User: A cysteine sits on a strand of the target, a DUF1990 domain-containing protein from Acidobacteriota. How does a nanobody fit against it?

Target: MFRFLKPSAAAIETTIAAARSLPASTPALLTLLDGPIAPQPPRGFVHDVRCTELGRGREIFERARTALSAWVPFDLGWVRVANPDVPVRAGSIVAVQAHTLGLWSLNLSRITETVDTPQLFGFIYATTRLHVEMGRERFLLVYDPATESVTYLLEAISRPRHPLAMLGYPFARLMQHRFAIESHLRLRAVVNGE

Starting nanobody: QVQLVESGGGLVQAGGSLRLSCAASGRTFSKYDMGWFRQAQGKEREFVATIMRPASFTYYTNSVKGRFTISRDDATNTVYLQMNSLKPEDTAIYYCAAVRSDDGYLKKDPGEYDYWGQGTQVTVSS

Model: CDR2 packs against target C51, while CDR3 makes backbone hydrogen bonds along the same strand. Numbering is sequential along each chain, and mutations are always in the nanobody. All structures and outcomes here are computed, not measured, and may be mistaken.

User: The first trial makes G to V at position 104, Y to F at 105 and L to N at 106. These CDR3 residues hydrogen-bond to target C51, R50 and V49, respectively. What happens?

Model: Predicted binding is much weaker. No reliable pose emerges, and no single mutation can be blamed.

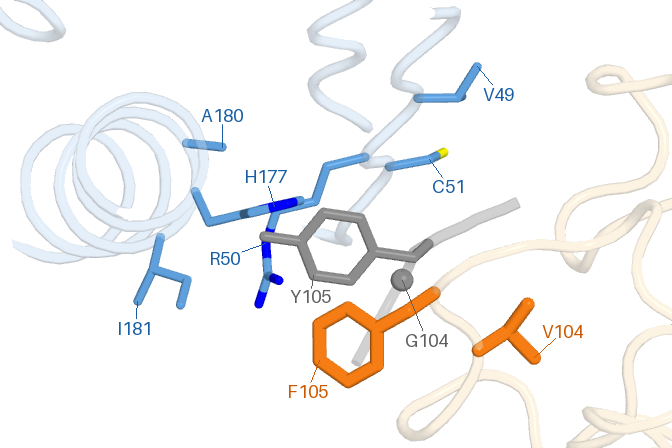
Positions 104 (G to V) and 105 (Y to F), overlaid on the parent's pose near target R50 and C51, with old side chains gray, new ones orange and the target blue. Here and below, any dashes link polar atoms that lie close in one sampled model; the text goes by what most predictions agree on, which may be fewer bonds.

User: What about L to I at position 106? The leucine packs against target V49 and bonds to its backbone.

Model: That is predicted to be harmful, and the pose becomes uncertain. Branching close to the backbone may disturb the fit.

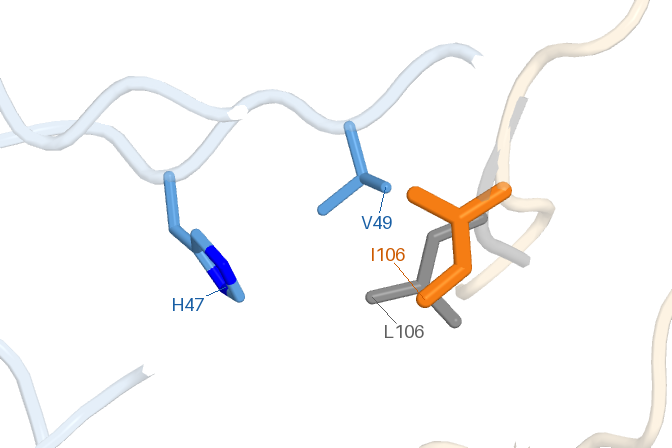
L to I at position 106, beside target H47 and V49.

User: And G to K at position 104, where glycine pairs backbones with target C51?

Model: Predicted affinity falls sharply, with no dependable pose. A side chain may crowd this close approach.

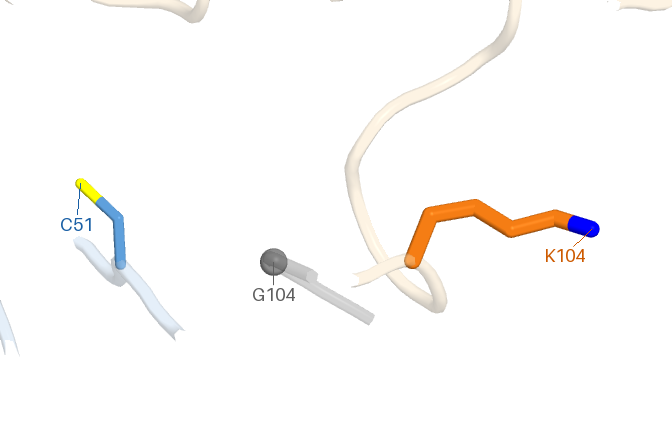
G to K at position 104, overlaid on the parent's pose by target C51.

User: How does L to V at position 106 fare against target V49?

Model: It is predicted to be strongly deleterious, leaving the placement unresolved. Valine branches like isoleucine and is shorter, so it may also lack reach.

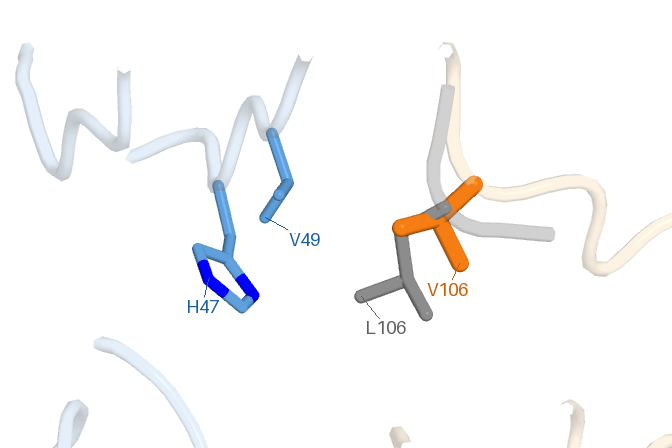
L to V at position 106, near target H47 and V49.

User: In CDR2, take P to A at position 54. Proline lies against target C51, T52, E53 and T151.

Model: Predicted binding is stronger, and this becomes the parent. Alanine keeps C51 and T52 as the pose shifts. Nanobody R53 gains a salt bridge to target E53 and F57 reaches target I37, though Y59 loses its bond to target E155. Removing the rigid ring may let the loop resettle.

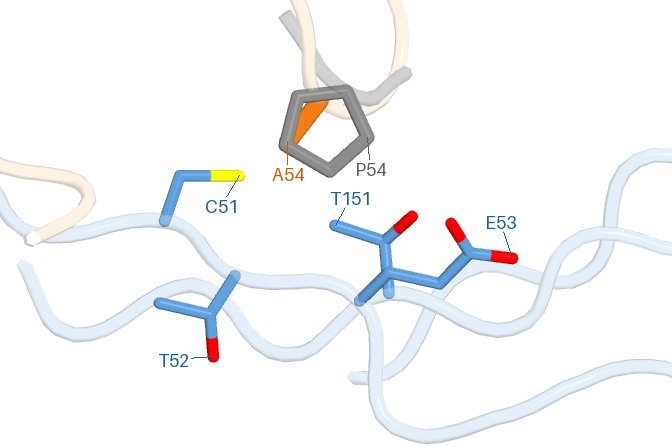
P to A at position 54, with target C51, T52, E53 and T151.

User: Next is Y to W at position 105. Tyrosine now touches target R50 and I181 and bonds to the H177 backbone.

Model: This is predicted to be beneficial and is carried forward. Tryptophan gives up the hydrogen bond but covers V49, R50, H177, A180 and I181. Its broader ring probably bridges the target's strand and helix better.

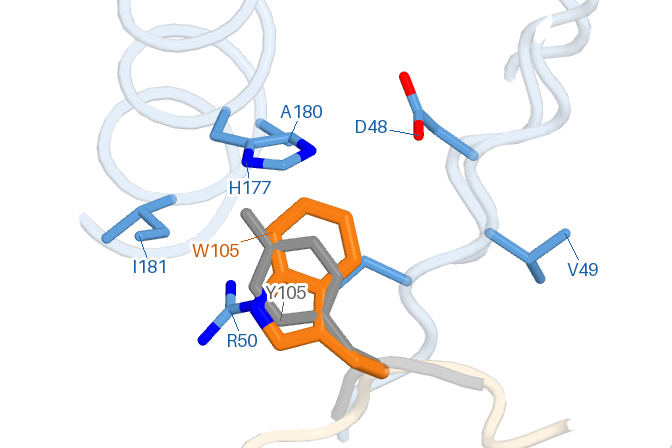
Y to W at position 105, among target R50, H177 and I181.

User: Suppose we combine Y to A at position 59, D to T at 103 and G to A at 104. Y59 rests on target I37 and P39; the others hydrogen-bond to target R50 and C51.

Model: Predicted affinity drops steeply, without a trustworthy pose. Lost ring packing or a crowded strand could each contribute.

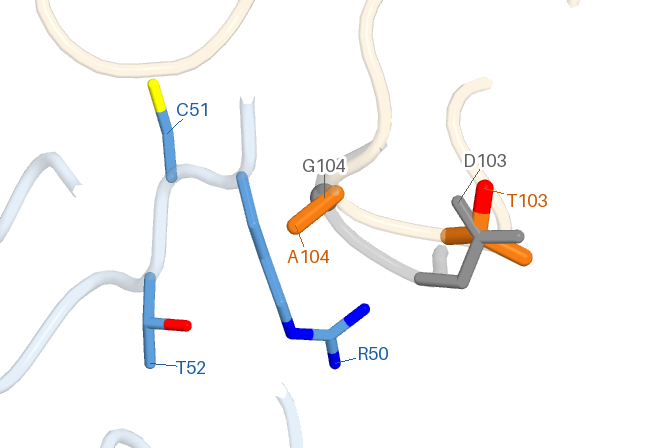
D to T at position 103 and G to A at 104, along target R50 to T52.

User: What of T to I at position 58 with Y to F at 59? Threonine grazes target P36 and I37, and tyrosine contacts I37 and P39.

Model: The pair is predicted to be very harmful. I58 makes no lasting contact, and F59 moves to target V49. Leaving the target's loop may be the cost.

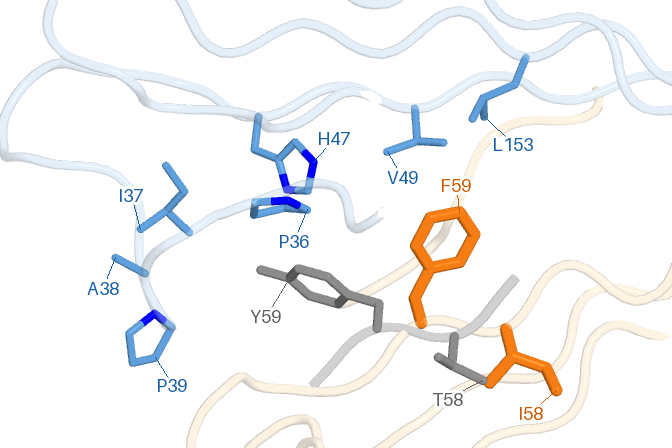
T to I at position 58 and Y to F at 59, near target I37, P39 and V49.

User: Consider F to K at position 57, Y to R at 59 and G to S at 104. F57 touches target I37, C51, V142 and L153, Y59 the target's loop, and G104 the C51 backbone.

Model: Predicted binding is far weaker, with no convincing pose. Charges probably suit this nonpolar surface poorly, though the glycine mutation could also be responsible.

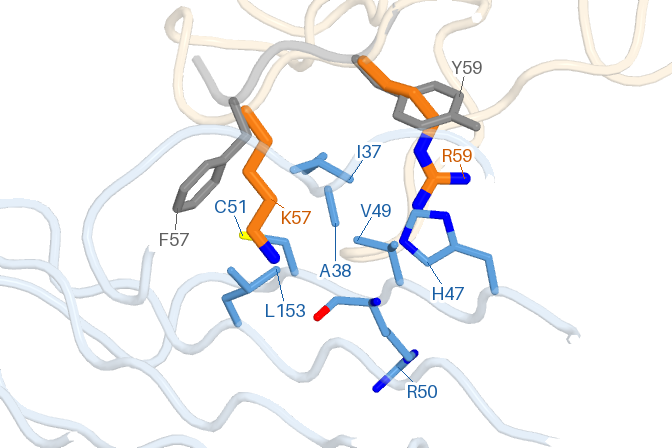
F to K at position 57 and Y to R at 59, overlaid on the parent's pose near target I37 and L153.

User: And T to R at position 58 alone, given threonine's light contact with target P36 and I37?

Model: It is predicted to be neutral, so the parent stays. Arginine finds no stable partner, suggesting this side chain matters little.

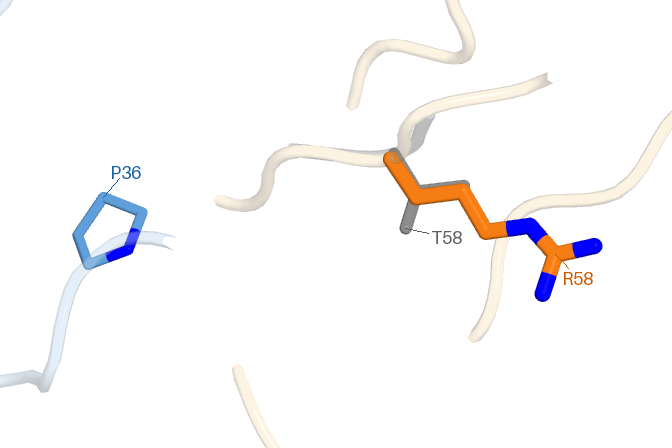
T to R at position 58, by target P36.

User: Now R to H at position 53, Y to H at 59 and K to R at 108. R53 only brushes target E53 here, Y59 sits on target I37 and P39, and K108 grazes target H47.

Model: Predicted affinity rises, and the new parent keeps all three. H53 still hardly touches E53. H59 retains the packing and bonds to the target's A38 backbone, while R108 bonds to H47's backbone and side chain. Those bonds may explain the gain, but none is tested separately.

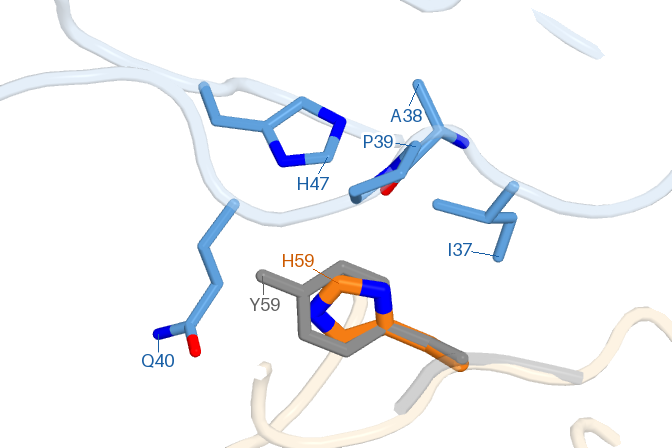
Y to H at position 59, against target I37, A38 and P39.

User: What does W to Y at position 105 do, with tryptophan spanning target V49, R50 and the helix?

Model: The reversal is predicted to be deleterious. Tyrosine hydrogen-bonds to H177 but loses V49, A180 and I181. Coverage seems to matter more here than polar bonds.

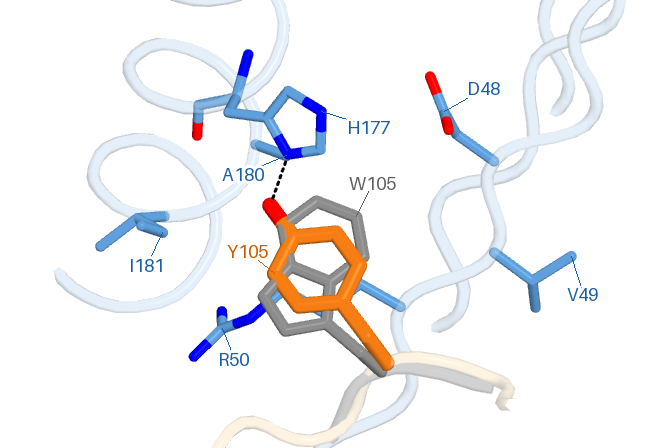
W to Y at position 105, near target H177, A180 and I181.

User: How about D to N at position 103 with L to Y at 106? D103 bonds through its backbone to target R50, and L106 touches target I37 and V49.

Model: Predicted binding weakens greatly, and no firm pose is found. Tyrosine may be too bulky, or the lost negative charge may matter near R50.

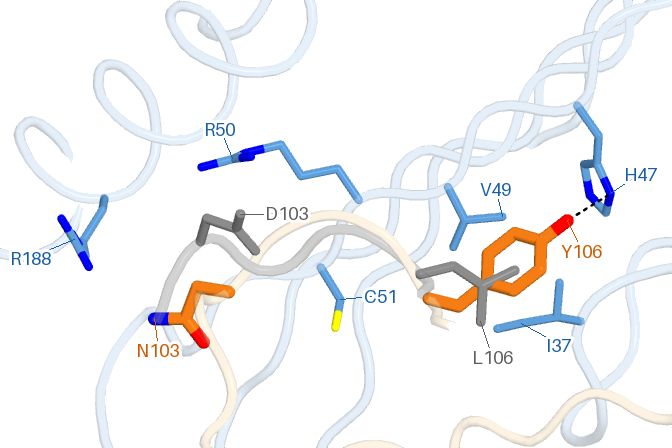
D to N at position 103 and L to Y at 106, near target V49 and R50.

User: Then G to Y at position 104, the backbone partner of target C51?

Model: Predicted affinity falls. Tyrosine preserves that bond and packs against target R50 and T52, but nanobody W105 loses target I181 and T58 loses its backbone bond to target I37. Accommodating a side chain apparently disturbs other contacts.

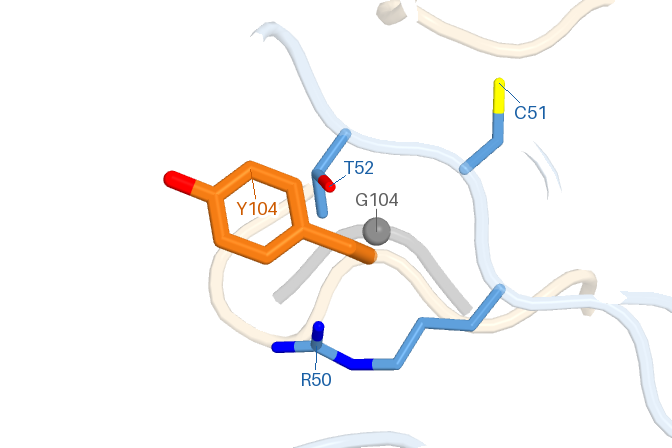
G to Y at position 104, beside target R50, C51 and T52.

User: Take F to Y at position 57, T to V at 58 and R to G at 108. F57 occupies the target patch around C51, T58 pairs backbones with target I37, and R108 bonds to target H47.

Model: Together they are predicted to be highly deleterious. Y57 leaves C51 and V142 and bonds to target E155, V58 pairs with target P36 and A38, and G108 loses H47. The displaced ring and missing arginine are both plausible causes.

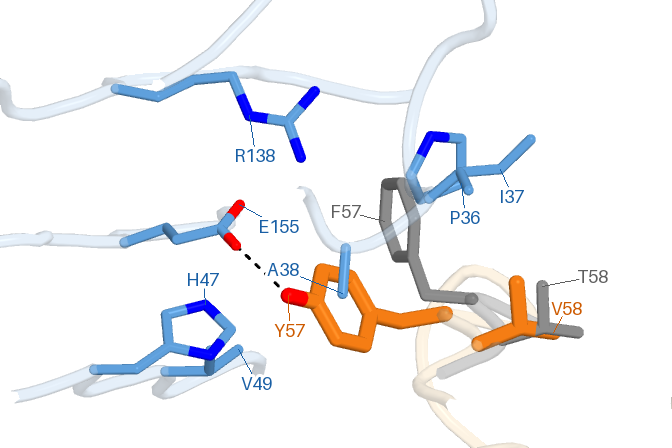
F to Y at position 57 and T to V at 58, near target P36, A38 and E155.

User: What about T to D at position 28 with A to L at 54? T28, in CDR1, has no regular target contact, and A54 touches target C51.

Model: These are predicted to be helpful, and both join the parent. D28 stays out of contact, while L54 reaches target C51, T52, E53 and T151. Leucine may restore proline's coverage without its rigidity, although aspartate could contribute.

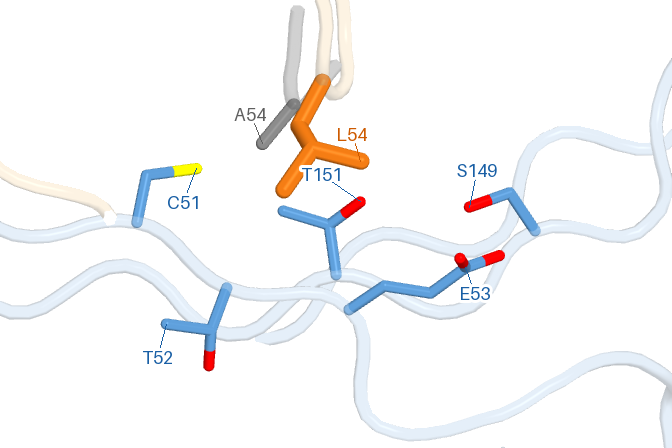
A to L at position 54, against target C51, T52, E53 and T151.

User: And H to I at position 59 with W to V at 105? Histidine holds target I37 to P39, and tryptophan links the target's strand and helix.

Model: Predicted binding is much weaker. I59 keeps the packing but loses the A38 bond, and V105 touches only R50. Both losses probably count.

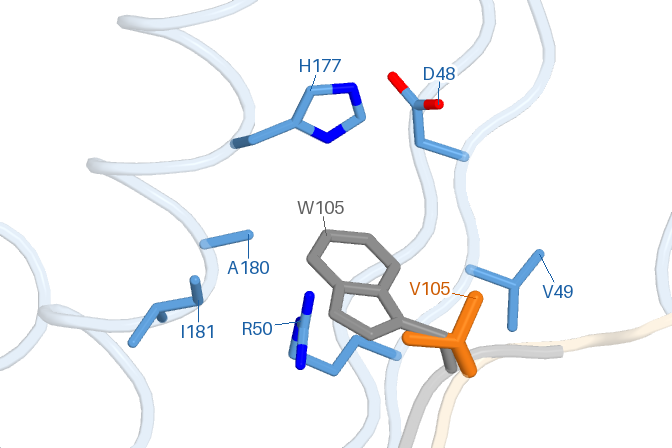
W to V at position 105, near target R50, H177 and I181.

User: Which design comes out best, and what does this target want?

Model: The best carries D28, H53, L54, H59, W105 and R108. Its predicted binding is far stronger than the start's, with a confidently modelled interface.

Final nanobody: QVQLVESGGGLVQAGGSLRLSCAASGRDFSKYDMGWFRQAQGKEREFVATIMHLASFTHYTNSVKGRFTISRDDATNTVYLQMNSLKPEDTAIYYCAAVRSDDGWLKRDPGEYDYWGQGTQVTVSS

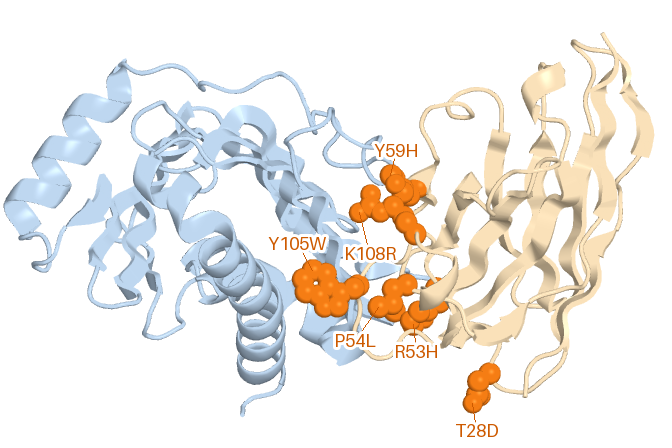
The whole final complex, with the target pale blue, the nanobody pale orange and changed side chains as orange spheres.

The predictions favor a CDR3 paired with the target's V49 to C51 strand, with glycine at 104, leucine at 106 and a broad tryptophan at 105 reaching the helix. In CDR2 they favor nonpolar packing around target C51, from leucine at 54 and phenylalanine at 57. Histidine at 59 and arginine at 108 supply hydrogen bonds to target A38 and H47, although support for these four residues comes only from combined mutations. Position 58 tolerates arginine. The predictions argue against side chains at 104, isoleucine or valine at 106, smaller residues at 105 and proline at 54.